The target is a hemerythrin-like domain-containing protein from Cyclobacteriaceae.

Target sequence: MDVFEILTELDRREEQIEIKLKKIIEANLNPFPGDRIHKAKLLLKLIYEFKKHIQADEFILAGMKLRDLEIEGLMILPESK

Starting binder sequence: MRRRRRRRRERREAEREIREEIEELAAETGGSSPSAIILLAINVGRIYGEYRDAIPSIEDAQLFLEVLREKLSPGNYRRMRRAFFRALAAR

Backbone model:
């Protein structure tokens, strides 16, 4: 998977997260689902930071952000091992 | 105290594991095209991100550039080294 494919997949995941976040907020759930909202916002922030590092040619820092996403449960690279 | 000795051992173990992962990654990449080196730099960052608790500074992680120097062509090594310098400058 090359860098273009990584960015394309992150765009797809970002849209999915944004849609889910909007639905959770609009559902007005009781009790308030603060942990789910926080997680979704964290993932969106990490995706934004990854894209900023790519734009700045900061590829090692981008890789560290991609690992942060994976730790939080968002996997896009195939696990070869 | 034994606490300092334990932390030194944990760091050495992390460095060994990182070195092994980087060597495997470099061998799998083939390392010939400039676009492959960008992807390699991203994956190096992923590996360091995994071990951040044991090696909390990317400056310390650039110690592994010597392994990459052995595995990459001179041109590709310069591209990887530039990626490390950009990461340091962005801090």
């Amino acid at each position: 998977m090359d860098v273009f494919e990584i960015l394309t997949e992150l765009d797809r995941r970002e849209e999915q997260i944004e849609i889910k976040l909007k639905k959770i907020i609009e559902a007005n759930l009781n009790p308030f689902p603060g942990d789910r909202i926080h997680k979704a916002k964290l993932l969106l922030k990490l995706i934004y930071e990854f894209k900023k590092h790519i734009q700045a040619d900061e590829f090692i820092l981008a890789g560290m952000k991609l690992r942060d996403l994976e730790i939080e449960g968002l996997m896009i690279l195939p696990e070869s091992k | 105290m034994r606490r300092r000795r334990r932390r030194r051992r944990e760091r050495r173990e992390a460095e060994r594991e990182i070195r092994e992962e980087i060597e495997e990654l470099a061998a799998e990449t083939g390392g010939s095209s400039p676009s492959a080196i960008i992807l390699l730099a991203i994956n190096v960052g992923r590996i360091y991100g995994e071990y951040r608790d044991a090696i909390p500074s990317i400056e310390d992680a650039q110690l592994f550039l010597e392994v990459l120097r052995e595995k990459l062509s001179p041109g590709n090594y310069r591209r990887m080294r530039r990626a490390f310098f950009r990461a340091l400058a962005a801090r």

All structures and binding outcomes here come from computational prediction, not from measurement.

## Candidate 1

Q: In helix 2 of the starting binder, our first reference, L39 grazes target M1, D2 and I6, while I42 rests against target V3 and F59. What does L39N+I42D do?

A: It is expected to hurt greatly, and no reliable binding arrangement emerges. Polar groups, especially a charged aspartate, probably suit this oily patch poorly.

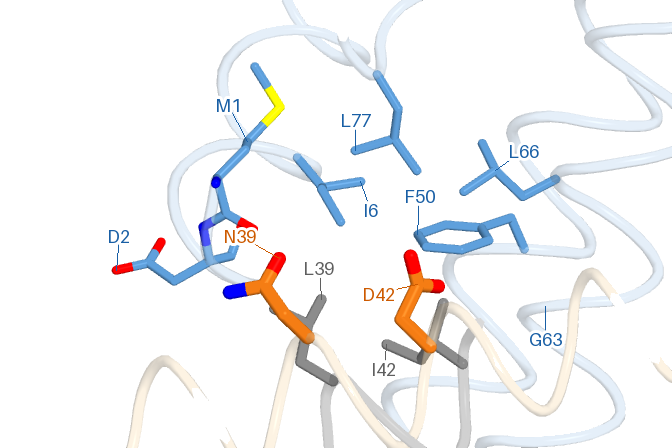
I42D and L39N overlaid on the reference pose near target M1, I6 and L66, with old side chains gray, new ones orange and target residues blue. In every panel, a dashed line is a polar contact in that particular model; the description keeps to bonds found in a majority of the models.

## Candidate 2

Q: On binder helix 2, G45 lightly touches target I60, G63 and M64, and G49 brushes target M64 and R67. I58, in helix 3, makes no lasting contact. How does G45E+G49R+I58F fare?

A: It is expected to be a much weaker binder, with no dependable placement. The glycines may let the helices approach closely, leaving little room for long side chains.

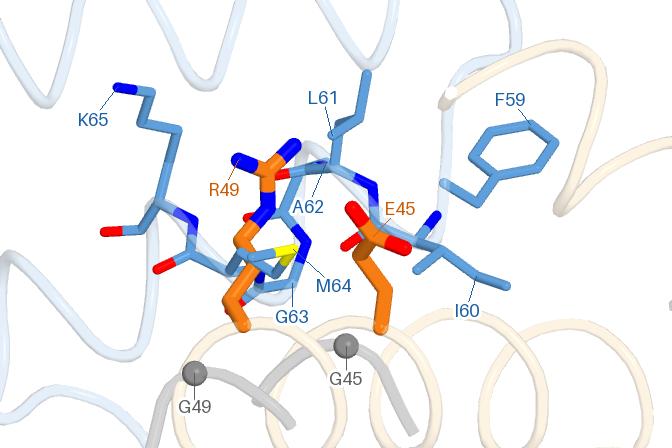
G49R and G45E overlaid on the reference pose near target I60, G63 and M64.

## Candidate 3

Q: Binder E24, in helix 1, and I58 lack lasting contacts, while L39 skims target M1, D2 and I6. What follows from E24A+L39F+I58V?

A: The combination is predicted to be deleterious. F39 settles against target M1, I6 and L77, and binder A41 gains target F59, but binder I42 loses target V3. Binder R86 trades target D57 for a salt bridge with E58. The ring may fill its own site while disturbing its neighbors.

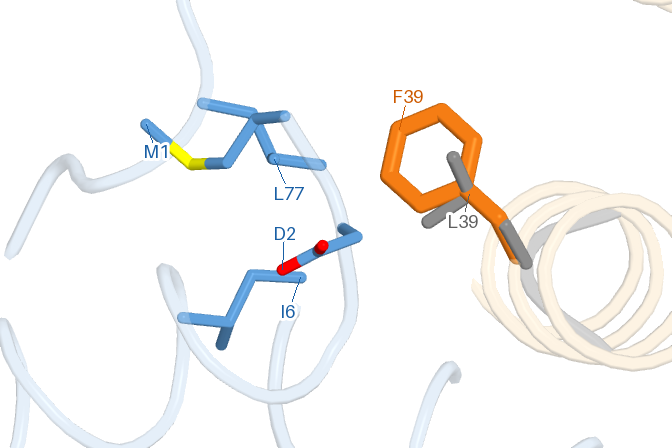
L39F beside target M1, D2, I6 and L77.

## Candidate 4

Q: Binder G49 lies close to target M64 and R67, and R86, in helix 4, leans on target D57. What is the effect of G49K+R86I?

A: It is expected to hurt badly, leaving the binder's position uncertain. Lysine may crowd the interface and repel target R67, while isoleucine offers no polar partner for target D57.

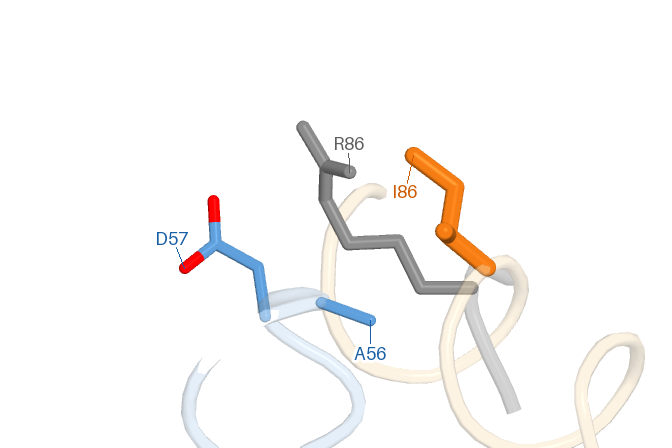
R86I overlaid on the reference pose near target A56 and D57.

## Candidate 5

Q: Binder E24 has no regular partner on the target, whereas I42 meets target V3 and F59. How does E24Q+I42W compare with the reference?

A: It is predicted to be strongly deleterious, and no trustworthy complex forms. Tryptophan is hydrophobic but probably too bulky for the space isoleucine fills.

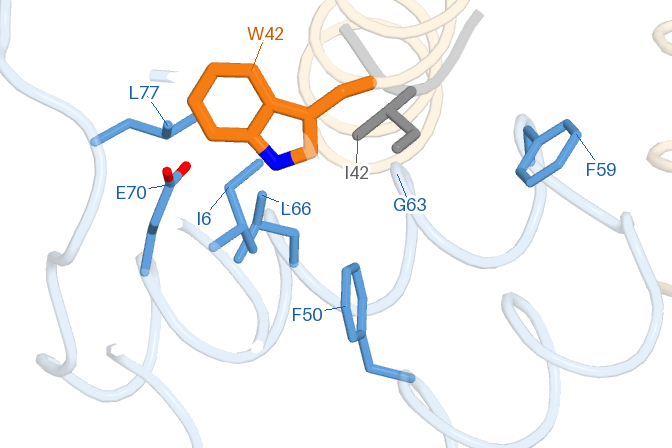
I42W overlaid on the reference pose among target I6, F50, F59 and L66.

## Candidate 6

Q: What happens with E24R+I42N, which replaces the same noncontacting glutamate and the isoleucine beside target V3 and F59?

A: A much weaker binder is expected, again without a reliable placement. Asparagine is near isoleucine in size, so its polar amide is the likelier problem.

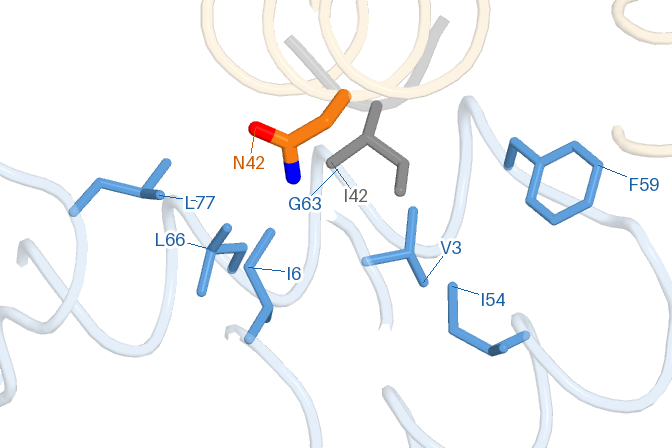
I42N overlaid on the reference pose near target V3, I54 and F59.

## Candidate 7

Q: Binder L39 and I42 together face target M1, D2, V3, I6 and F59, while E24 is uninvolved. What does E24D+L39V+I42T do?

A: It is expected to hurt severely, and the docking is unresolved. Threonine keeps isoleucine's branching but is smaller and more polar. The four replacements of I42 suggest a need for both hydrophobicity and fit, although each comes with other changes.

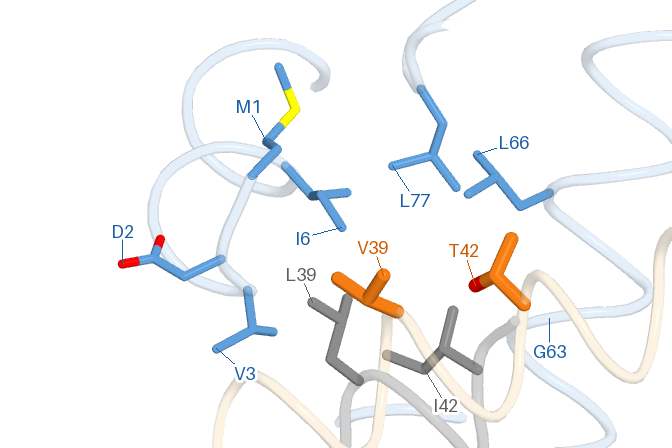
I42T and L39V near target M1, V3, I6 and L66.

## Candidate 8

Q: Binder L39 grazes the start of the target chain, G45 sits near target I60, G63 and M64, and I58 lacks a lasting contact. How does L39I+G45L+I58Y fare?

A: It is predicted to be highly deleterious, and the binder docks differently. L45 now lies against target M64 and R67, I39 brushes target M1 and L77, and Y58 stays uninvolved. Leucine probably cannot fit where glycine sat, forcing the shift.

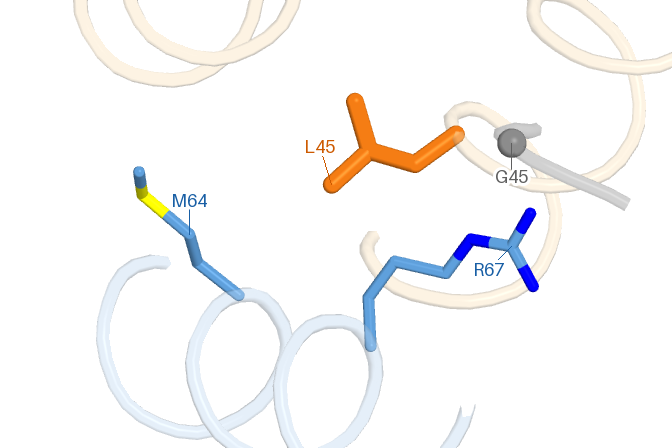
G45L near target M64 and R67, with the old binder overlaid on the new pose.

## Candidate 9

Q: Binder E28, in helix 1, forms a salt bridge with target K81, and A87, in helix 4, touches target I60. What follows from E28R+A87F?

A: The pair is expected to help greatly and becomes the reference. F87 spans target I60, L61 and M64, while R28 holds no lasting contact. Binder A41 gains target F59 and binder I42 gains target G63, though binder R86 packs less against target D57. The ring's wider hydrophobic coverage probably outweighs the lost salt bridge, but neither change is tested alone.

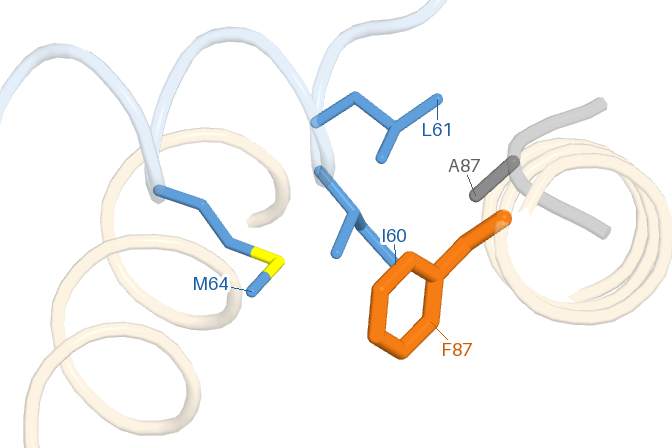
A87F beside target I60, L61 and M64.

## Candidate 10

Q: On binder helix 2, I38 contacts target V3 and F59, and A41 contacts target F59. Binder R86 hydrogen-bonds to the backbone of target A56 and D57. What does I38R+A41K+R86A do?

A: It is expected to be a far weaker binder. R38 keeps target F59 but loses V3, K41 meets target F59 and I60, and A86 loses the hydrogen bonds. Placing two charges on a hydrophobic surface while removing a polar anchor is probably costly.

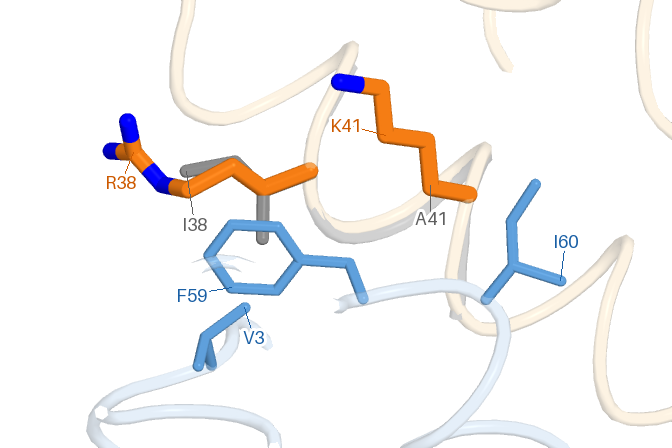
I38R and A41K beside target V3, F59 and I60.

## Candidate 11

Q: Binder L39 skims target M1, V3 and I6, and Y48, also in helix 2, brushes target M64. What is the effect of L39M+Y48R?

A: The prediction is strongly deleterious, with no credible placement. Such light contacts do not explain so large a loss, though arginine may disturb the binder's own packing.

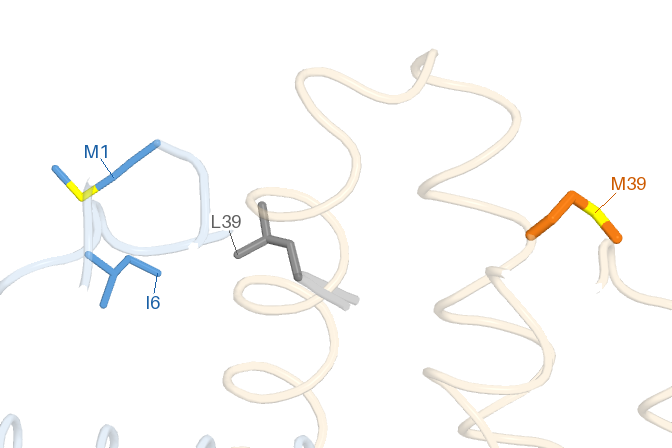
L39M overlaid on the reference pose near target M1 and I6.

## Candidate 12

Q: Binder loop residue R52 lies against target M64 and forms a salt bridge with target D68. A83, in helix 4, touches target I60, and L39 grazes target M1, V3 and I6. How does L39A+R52L+A83K fare?

A: It is expected to hurt substantially. A39 and L52 lose touch with the target, K83 meets target F59 instead of I60, and binder I42 loses target V3 and G63. The missing salt bridge and looser hydrophobic packing probably both contribute.

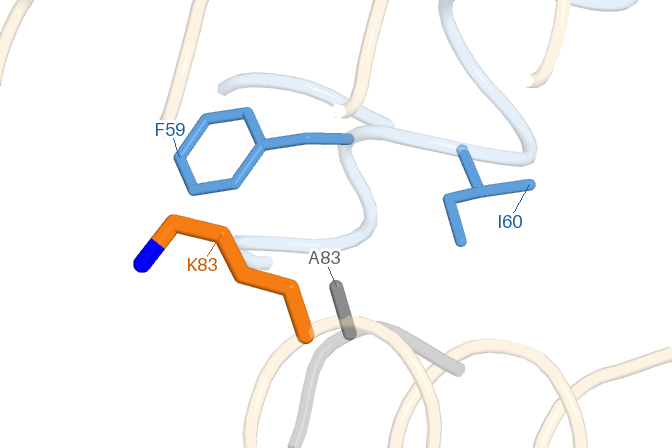
A83K beside target F59 and I60.

## Candidate 13

Q: The binder's own M1, at its tip, and R8, in helix 1, make no lasting contact. Its E50, in helix 2, rests against target R67 and forms a salt bridge with it. What follows from M1S+R8G+E50D?

A: This candidate is predicted to be beneficial and becomes the reference. D50 keeps both interactions with target R67, S1 and G8 remain uninvolved, and binder loop residue I55 gains target M64. The shorter acid may allow a closer fit, but the contacts do not reveal which change matters.

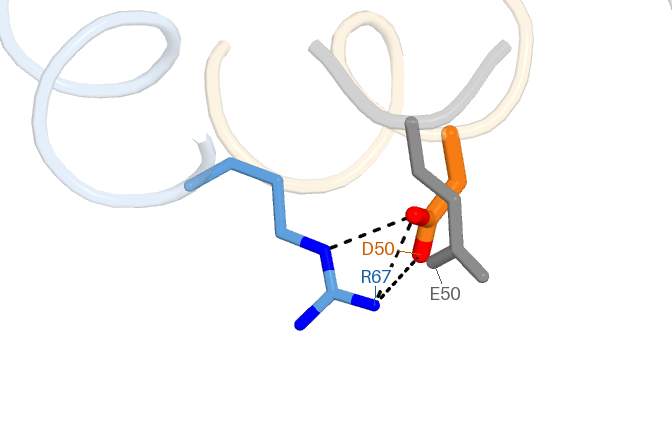
E50D beside target R67.

## Candidate 14

Q: Binder F87 covers target I60, L61 and M64, A41 touches target F59, and A14, in helix 1, has no target partner. What does A14I+A41M+F87A do?

A: A weaker binder is expected. A87 keeps target I60 and L61 but cannot reach M64. M41 stays on target F59, while binder I38, I42 and R46 lose target V3, F59 and R67, respectively. This supports a role for the ring, though methionine may also crowd its neighbors.

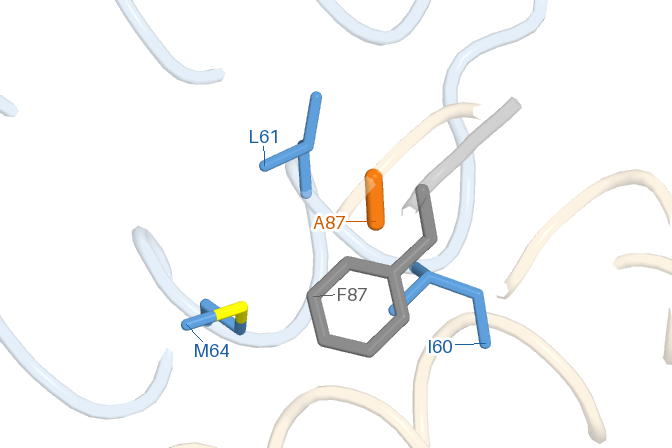
F87A beside target I60, L61 and M64.

## Candidate 15

Q: Binder R46, in helix 2, runs along target G63, L66, R67 and L77 and forms a salt bridge with target E70. G49 brushes target M64 and R67, and loop residue S32 is uninvolved. How does S32R+R46M+G49S compare?

A: It is expected to hurt. M46 preserves the packing but cannot form the salt bridge. S49 presses against target M64 and R67, binder I55 loses target M64, and R32 finds no partner. The lost charge pair and crowding at position 49 are both plausible causes.

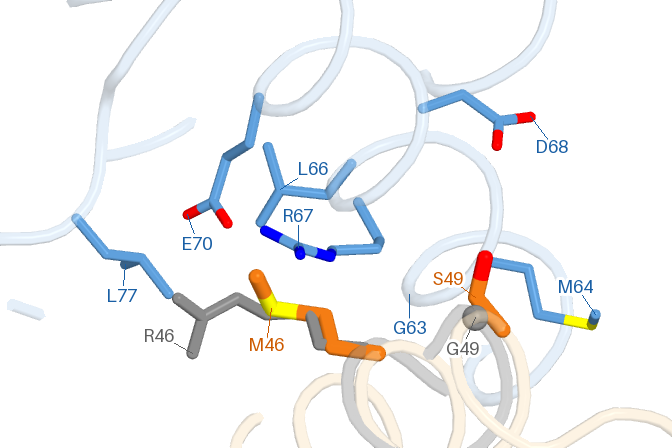
R46M and G49S near target M64, R67 and E70.

## Candidate 16

Q: Binder R46 pairs with target E70 and reaches target L77, A83 touches target I60, and F87 covers target I60, L61 and M64. What is the effect of R46K+A83I+F87Y?

A: It is predicted to be deleterious. K46 keeps the salt bridge but loses target L77, and I83 contacts target F59 and I60. Binder Y87 and I55 both lose target M64, although binder Y48 gains target I60 and M64. Arginine's reach may matter alongside its charge, and tyrosine's hydroxyl may suit the oily patch poorly.

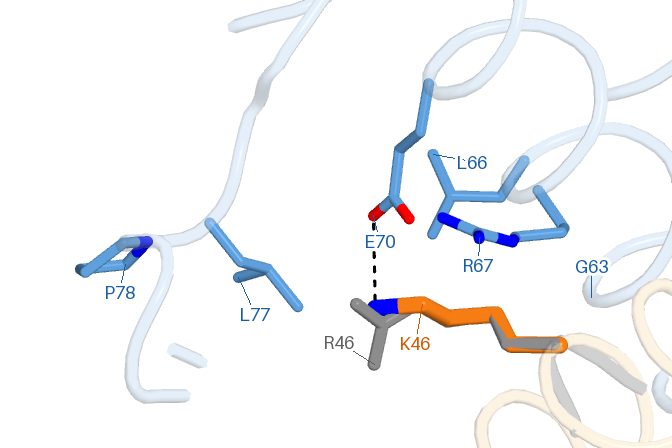
R46K near target L66, R67, E70 and L77.

## What the predictions favor

Candidate 13 is the best design, carrying M1S+R8G+E28R+E50D+A87F. It is expected to be a much stronger binder than the start, and its interface is predicted with confidence.

Final binder sequence: SRRRRRRGRERREAEREIREEIEELAARTGGSSPSAIILLAINVGRIYGDYRDAIPSIEDAQLFLEVLREKLSPGNYRRMRRAFFRFLAAR

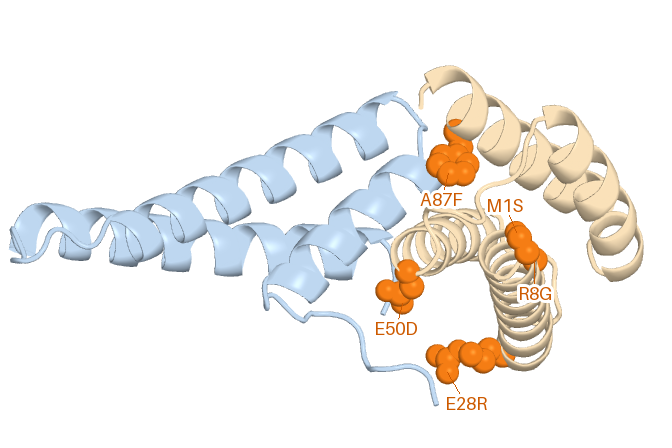
The final complex, with the target pale blue, the binder pale orange and side chains that differ from the start as orange spheres.

Because changes come in groups, these preferences are inferences. The predictions favor a close-fitting hydrophobic center. Binder I38, A41 and I42 cover the patch around target V3 and F59, while binder V44, A83, F84 and F87 surround target I60. Phenylalanine at 87 extends that coverage to target L61 and M64, helped at M64 by binder I55.

Around this center, the predictions favor matched polar partners: binder R46 with target E70, an acid at binder position 50 with target R67, binder R52 with target D68, and binder R86 with the backbone of target A56 and D57. The salt bridge to target K81 appears dispensable.

On the binder, the predictions favor keeping glycine at 45 and 49, alanine at 41 and 83, leucine at 39 and tyrosine at 48. They argue against polar or oversized residues at 42, charges facing the hydrophobic patch, and added bulk where the helices meet closely.